The target is a tetratricopeptide repeat-containing protein from Microbispora.

Target sequence: MDLWQYQAALEELKAAPEPGAKLSALLKAAESCNGELAHGLETEWLDEHRYPLTRSRADVLSQLAELCGDDDPEQALVALEKARTLDPDTEEPYLRIIRLQLSLGRRDDARRTAKLLRQRQAGLGIPPHPRTERALAALFAGKES

Starting binder: SALRRRLRREARIARELADEASDLRRELEERLRNGDNGPYSPEELAEMIELAEALAAFFRVMEARLERLAQ

Predicted starting complex, target first:
Amino acid sequence: MDLWQYQAALEELKAAPEPGAKLSALLKAAESCNGELAHGLETEWLDEHRYPLTRSRADVLSQLAELCGDDDPEQALVALEKARTLDPDTEEPYLRIIRLQLSLGRRDDARRTAKLLRQRQAGLGIPPHPRTERALAALFAGKES
Amino acid sequence: SALRRRLRREARIARELADEASDLRRELEERLRNGDNGPYSPEELAEMIELAEALAAFFRVMEARLERLAQ
Repeated sequence: MDLWQYQAALEELKAAPEPGAKLSALLKAAESCNGELAHGLETEWLDEHRYPLTRSRADVLSQLAELCGDDDPEQALVALEKARTLDPDTEEPYLRIIRLQLSLGRRDDARRTAKLLRQRQAGLGIPPHPRTERALAALFAGKES
Repeated sequence: SALRRRLRREARIARELADEASDLRRELEERLRNGDNGPYSPEELAEMIELAEALAAFFRVMEARLERLAQ
């Protein structure tokens, strides 16, 4: 992690006059691990243009899950389930949840999550993807002897 | 060592960010409860509350991870 990025974010947060600007500063701090900076959008973004708050929440929750994954799979799973609810049409959160559920020995939960993915894709009118079915088969492979 | 001091400093910054996110969440909850929305709709406040909560959780996990690395 880069100490410069955190110090800049704290300075921006201290200067922030309103809740929207404070949220923007906090978001920039959370993104600093990637070396990206969402500069210049904090006040104007919330005062004049609607910020896609649902997208930001899903992104932060996905980052939280990545941060937790090896050390706290329970918290990672909670964060991913929330991210899935906010962005239900994206396949990746479902596959990450299934992988975690299987690693925790929760095979029935993993099957329910796979069913939700299939139901969501069907509701969008998307035919079953061979790539999706191969990924699911790979995740559930093993323990069949 | 200099690395451990740097990691502890970063952990304290992460704690400050988590505390600020938690304080912001509580302020927004109070505004929503009191109908004192300011420039935000009730729906925007509710979403801001959820975002502040997620950010607080993110920075508290970051703090804990940095403290482990500093040991």

All structures and binding effects described here were computed, and none was measured.

## Mutant 1: E10Q+L24D

E10Q+L24D meant a large loss of predicted binding. Both swaps lay in the binder's first helix. L24 had rested against target P19, K22 and L23; aspartate lost L23, probably being too short and polar for that greasy surface. Q10 settled on target L3, but binder R6 and Y40 lost their hydrogen bonds to the target backbone. The starting design remained the incumbent.

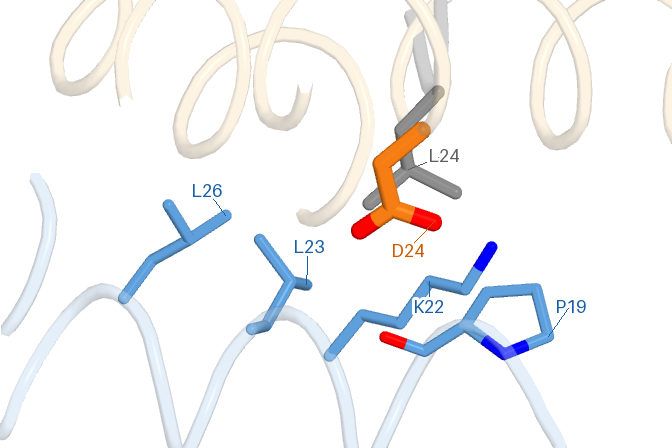
L24D beside target P19, K22, L23 and L26, with the old side chain gray, the new one orange and target residues blue. Dashes in these pictures mark polar contacts in a single prediction; the discussion ignores those that don't recur across predictions.

## Mutant 2: R9E+F58M

The binder was changed by R9E+F58M, and predicted binding improved. In the first helix, E9 packed against target L3, which arginine had only grazed. In the second, M58 kept the phenylalanine's contacts with target A30 and Q63 and exchanged L67 for L64. A flexible methionine may fit between these helices more easily than a ring, though either swap could have supplied the gain. Both were carried forward in the new incumbent.

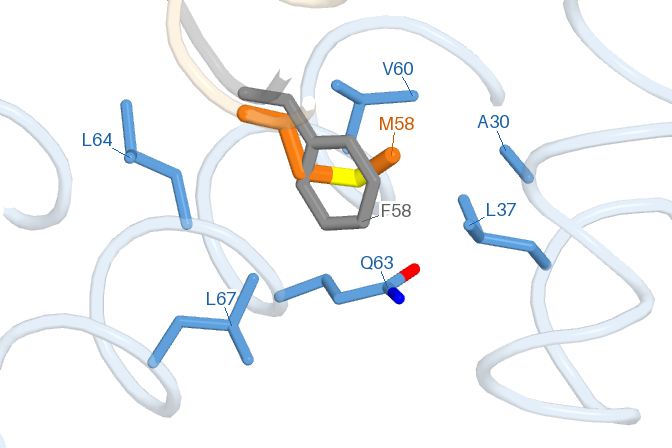
F58M among target A30, V60, Q63, L64 and L67.

## Mutant 3: L28M+M48H

The L28M+M48H mutant, set against the incumbent, was a weaker binder in the prediction. M28 lay on target P19 just as leucine had. The visible damage was in the second helix, where M48 had spanned target P19, L23 and L53 and histidine reached only L23. A compact polar ring seemed a poor substitute for that long nonpolar chain.

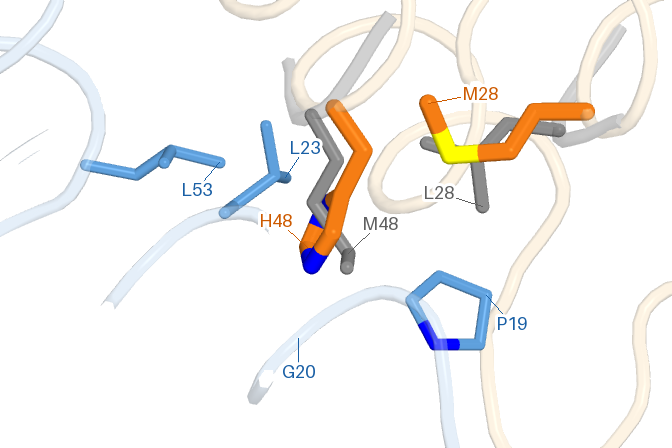
M48H and L28M near target P19, G20, L23 and L53.

## Mutant 4: A54G+A57V

With A54G+A57V, the binder was predicted to fall far short of the incumbent. A54, in the second helix, had sat against target V60 and L61, whereas glycine scarcely reached V60. V57 made firmer contact with target L64, but binder V61 lost target C68. Both glycine and beta-branched valine favor helices less than alanine does, which may have compounded the lost packing.

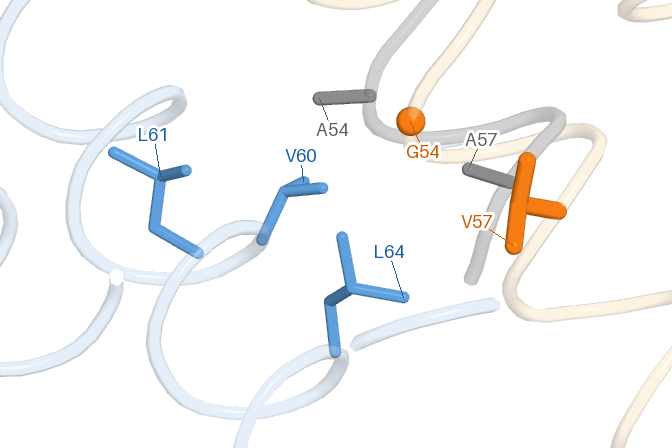
A54G and A57V facing target V60, L61 and L64.

## Mutant 5: L17V+R68N

L17V+R68N was probably a wash for predicted binding. In the first helix, the shorter V17 kept target L10 but gave up Y6 and A29. Near the end of the second, N68 lost the arginine's salt bridge to target D71. Those contacts looked dispensable, although a new one between binder M62 and target Y6 may have compensated. The incumbent stayed.

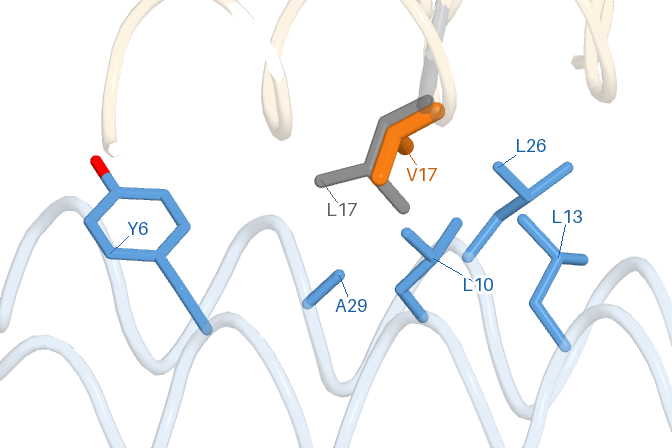
L17V with target Y6, L10, L13, L26 and A29.

## Mutant 6: E44I+A52D

After the second-helix swaps E44I+A52D, modelled binding was impaired. E44 had only brushed target R50, and isoleucine packed on target L53 instead. D52 pressed against target L23, which alanine had hardly met. Holding a carboxylate against a leucine is likely to cost hydration without offering a polar partner in return. The salt bridge from binder E27 to target K22 also disappeared.

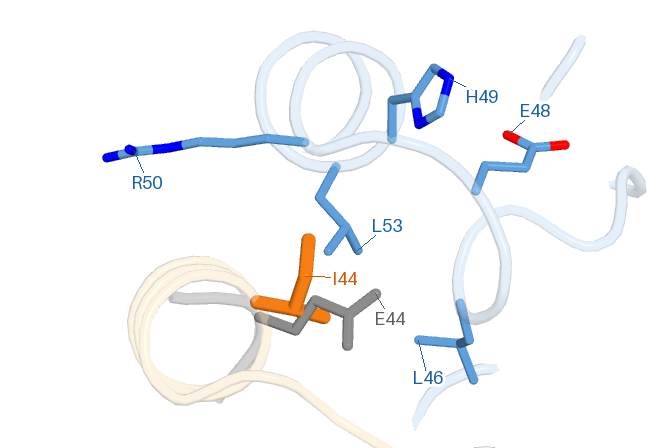
E44I near target L46, E48, H49, R50 and L53.

## Mutant 7: E20I+R65V

The E20I+R65V mutant was expected to bind far more weakly than the incumbent. I20 touched target L13, as glutamate had. But position 65, previously at the edge of target L67, now met target L37 and H49, suggesting that the binder had shifted. Binder E27, E47 and E50 also lost their partners, target K22, L53 and R57. The contacts did not reveal which swap drove the movement.

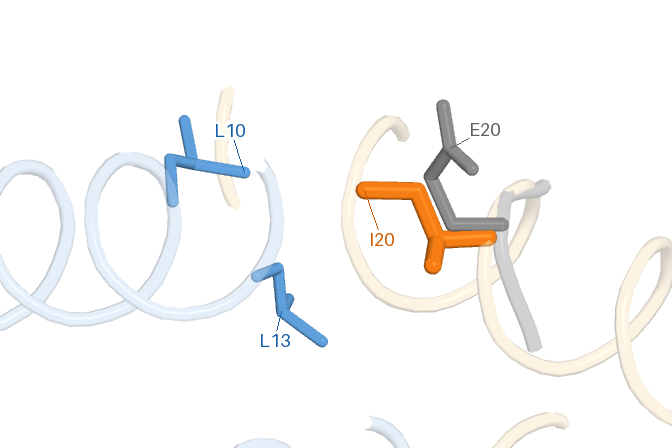
E20I by target L10 and L13, with the old binder laid onto the new pose.

## Mutant 8: R6E+L24K

R6E+L24K left the binder performing far below the incumbent in the prediction. No reliable bound arrangement emerged, so the new contacts could not be read. R6 had only skimmed target M1, while L24 had covered target P19, K22 and L23. Lysine there would put a charge on a largely nonpolar patch, next to the like charge of K22, making it the more plausible cause.

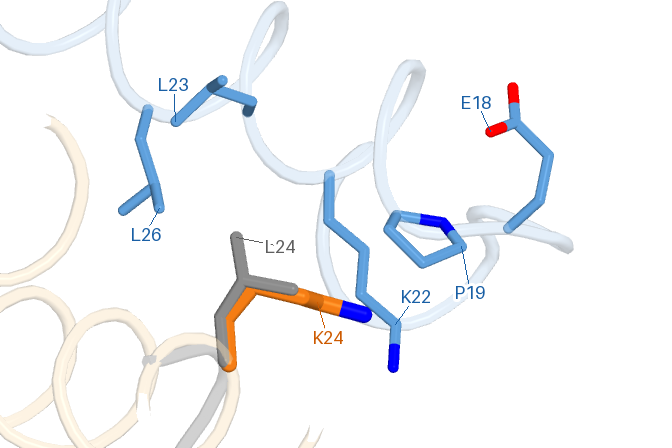
L24K near target P19, K22, L23 and L26, with the mutant laid onto the earlier design's pose.

## Mutant 9: L17Y+M48Y

L17Y+M48Y was a probable impairment to modelled binding. Y17 kept the leucine's partners, added target A9 and L13, and hydrogen-bonded to the backbone of target Y6 and L10. Y48 traded target P19 for L46. Elsewhere, binder E27, Y40 and L51 lost target K22, E18 and S56, so the rings may have won local contacts at the expense of the overall fit. Like histidine earlier, tyrosine at 48 failed to hold P19.

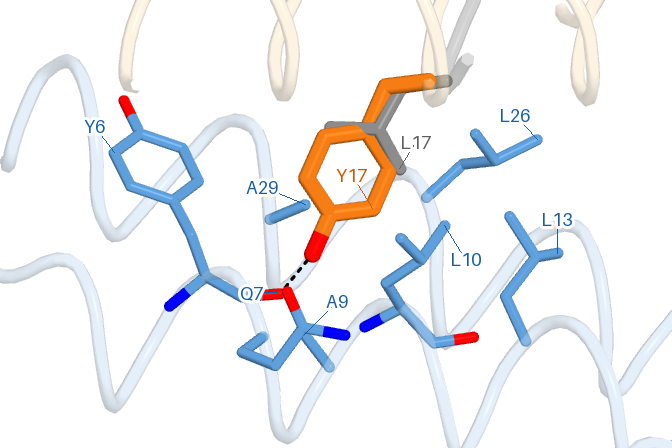
L17Y among target Y6, A9, L10, L13 and A29.

## Mutant 10: E47N+M58Y

The binder received E47N+M58Y, and predicted binding declined. N47 stayed on target L53 and added a hydrogen bond to target R57. Y58 kept the methionine's neighbors and also reached target C33 and L67. The contacts alone did not explain the decline. Still, methionine had now been on the favored side against both phenylalanine and tyrosine, hinting that this site suited a slimmer chain.

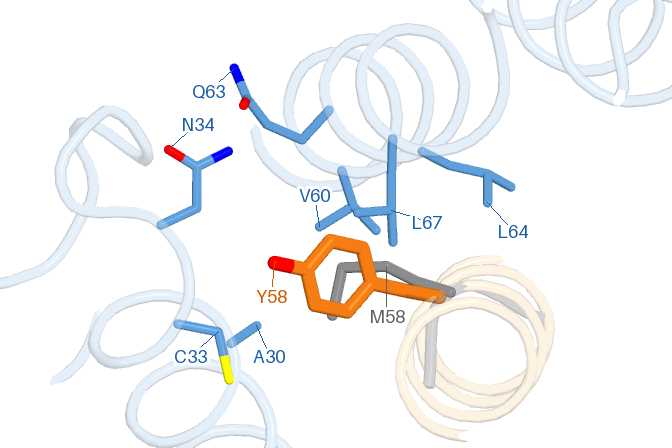
M58Y among target A30, C33, Q63, L64 and L67.

## Mutant 11: R6L+L24E

Compared with the incumbent, R6L+L24E gave a weaker predicted binder. L6 gained packing on target L3. E24, like aspartate before it, retained target P19 and K22 but lost L23, and it formed no salt bridge with K22. Binder E27 lost its own bridge to that lysine, and binder L55 lost target L27. Every charged replacement for L24 had accompanied a loss, pointing to a need for nonpolar cover there.

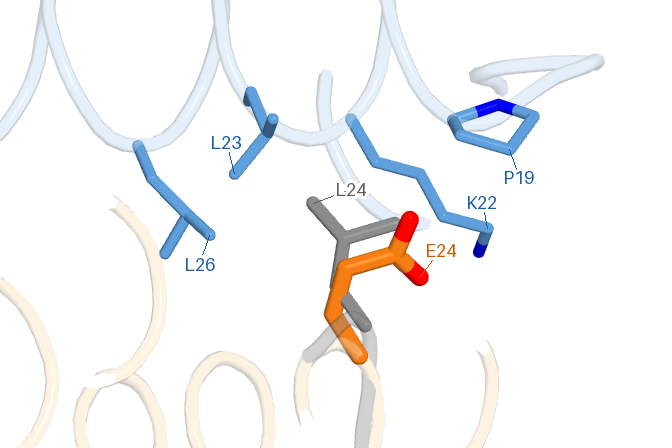
L24E beside target P19, K22, L23 and L26.

## Mutant 12: E20K+E27R

Carrying E20K+E27R, the binder was computed to underperform the incumbent by a wide margin. Both swaps reversed charges on the first helix. K20 still lay against target L13, but R27 found no lasting partner where glutamate had paired with target K22. Binder R31 also came off target P19. Repulsion from this lysine-bearing stretch of the target was a reasonable explanation.

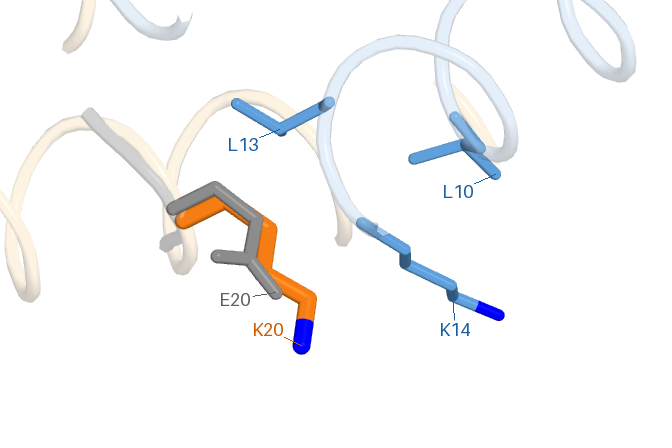
E20K near target L10, L13 and K14.

## Mutant 13: E10W+A57W

E10W+A57W brought a severe drop in predicted binding, and the complex could not be modelled with confidence. E10 had been in light contact with target M1 and L3, and A57 with target L64. Light contact need not mean room for a tryptophan. Valine at 57 had also accompanied a large loss, so that position may need to stay small, though neither swap was tested alone.

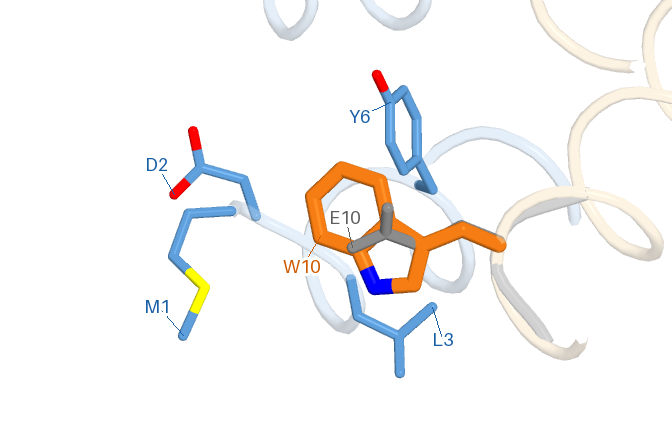
E10W by target M1, D2, L3 and Y6, with the mutant laid onto the earlier design's pose.

## Mutant 14: E47D+A54F

The change E47D+A54F had no net effect on predicted binding. D47 kept target L53 and formed a salt bridge with target R57, while binder E50 lost its contact with that arginine. F54 left target V60, kept L61 and extended to R57 and K82. Position 54 apparently had an outlet for bulk, but the exchanges seemed to cancel, and the incumbent was retained.

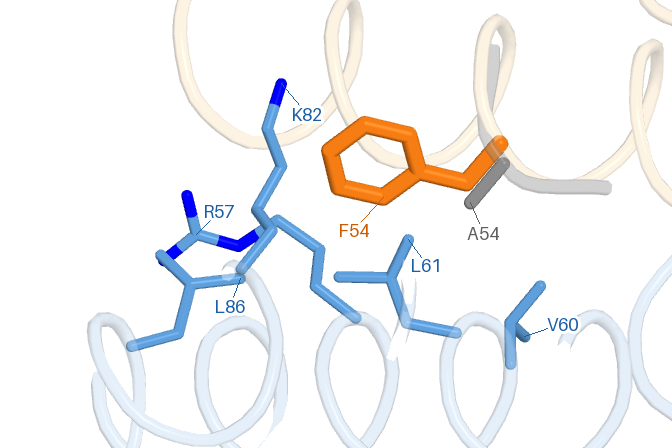
A54F with target R57, V60, L61 and K82.

## Mutant 15: E47W+E50D

The E47W+E50D mutant was modelled as a much weaker binder than the incumbent. W47 abandoned target L53 for W45, S56 and R57. D50 formed salt bridges with target R57 and K82, where glutamate had simply packed on R57. Meanwhile binder L51 lost target S56 and R57, and binder L55 lost target V60. The new peripheral contacts probably came at the cost of seating these central leucines.

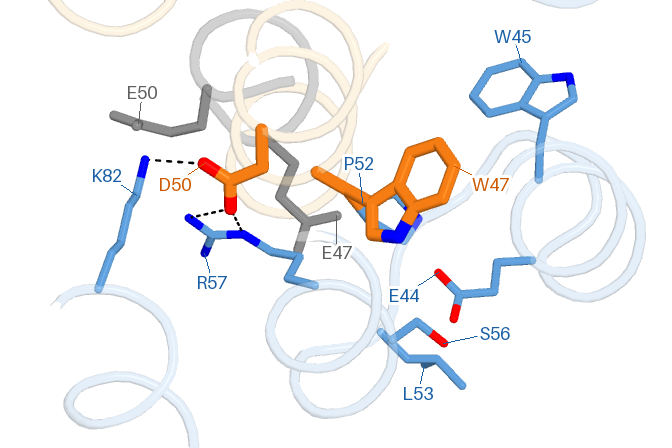
E47W and E50D with target W45, L53, S56, R57 and K82.

## Mutant 16: E10R+R65F

With E10R+R65F, predicted performance fell well below the incumbent's. R10 went beyond the glutamate's light contacts, hydrogen-bonding to the backbone of target M1 and packing on target D2. F65 made no persistent contact, where arginine had grazed target L67. The contacts did not account for so large a loss, although both hydrophobic replacements for R65 had now appeared in much poorer mutants.

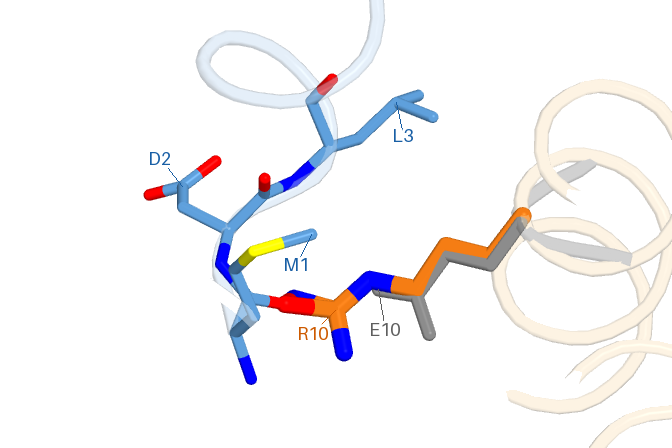
E10R beside target M1, D2 and L3.

## Mutant 17: E10R+E44Q

E10R+E44Q was a likely setback for predicted binding. R10 again bonded to the backbone of target M1, and Q44 lost the glutamate's faint contact with target R50. The drop was smaller than with E10R+R65F, suggesting that R65F cost more than E44Q. A bond to the target's presumably mobile terminus may be worth little, and neutralizing E44 may have removed a longer-range attraction to R50.

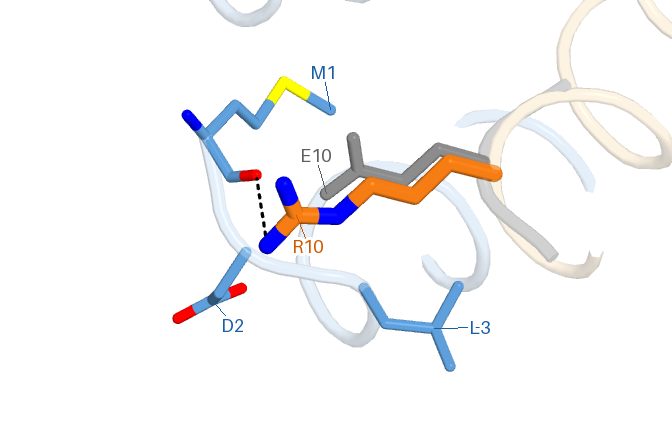
E10R with target M1, D2 and L3.

## Mutant 18: A14S+M62N

The binder was altered by A14S+M62N, and predicted binding was enhanced. N62, in the second helix, gave up the methionine's packing on target C33 and L67 for a hydrogen bond to target Y6. S14, in the first, lightly touched the same tyrosine, where alanine had made no lasting contact. Binder E10 gained a hydrogen bond to the backbone of target L3, while binder L17 lost target A29. Together the swaps may have given Y6 a better polar setting, and both were kept.

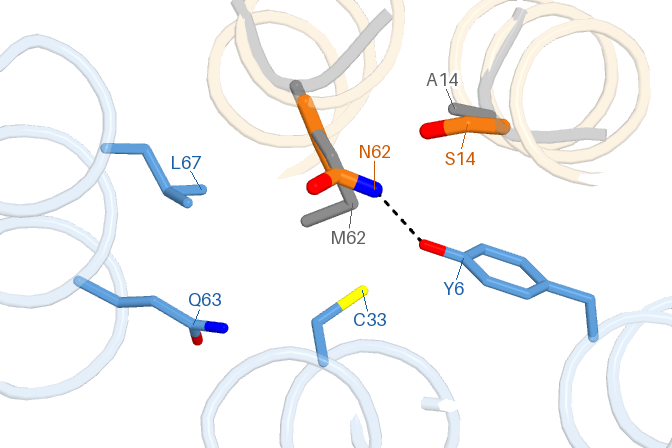
M62N and A14S with target Y6, C33, Q63 and L67.

## What the target wants

The best design overall was mutant 18, which carried R9E+A14S+F58M+M62N and was predicted to bind better than the starting design.

Final binder: SALRRRLREEARISRELADEASDLRRELEERLRNGDNGPYSPEELAEMIELAEALAAMFRVNEARLERLAQ

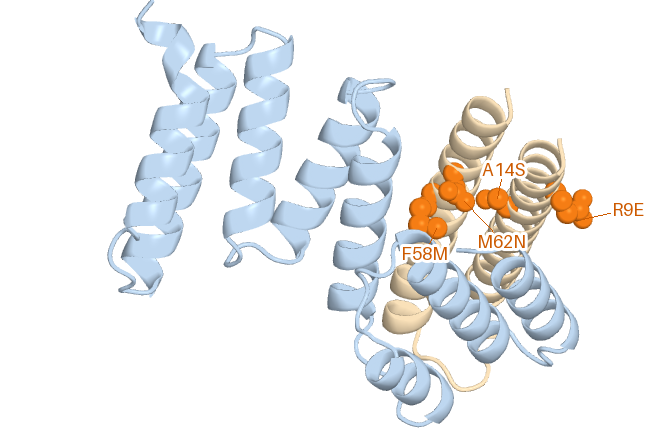
The final complex, with the target pale blue, the binder pale orange and side chains that differ from the start as orange spheres.

Since the swaps came in pairs, preferences at single positions remain inferences. The predictions favored a nonpolar core across both binder helices, with leucine at 24 over target P19, K22 and L23, methionine at 48 spanning target P19, L23 and L53, and methionine at 58 against target A30, Q63, L64 and L67. Binder I13, L51, L55, F59 and V61 completed that surface but were never varied.

Around the core, the predictions favored polar partners: binder S14 and N62 near target Y6, E10 at the backbone of target L3, and E27 opposite target K22. They also favored keeping binder E20, E44 and R65, an acid at 47 and alanine at 57. Valine at 17, phenylalanine at 54 and asparagine at 68 were tolerated in their pairings, without predicted benefit.

The changes to avoid, by these predictions, were charges at binder 24 or 52, rings at 48 or 58, glycine at 54, bulk at 57, and positive charge at 20 and 27. Added contacts at the rim generally brought no predicted gain when existing packing or pairing was given up for them.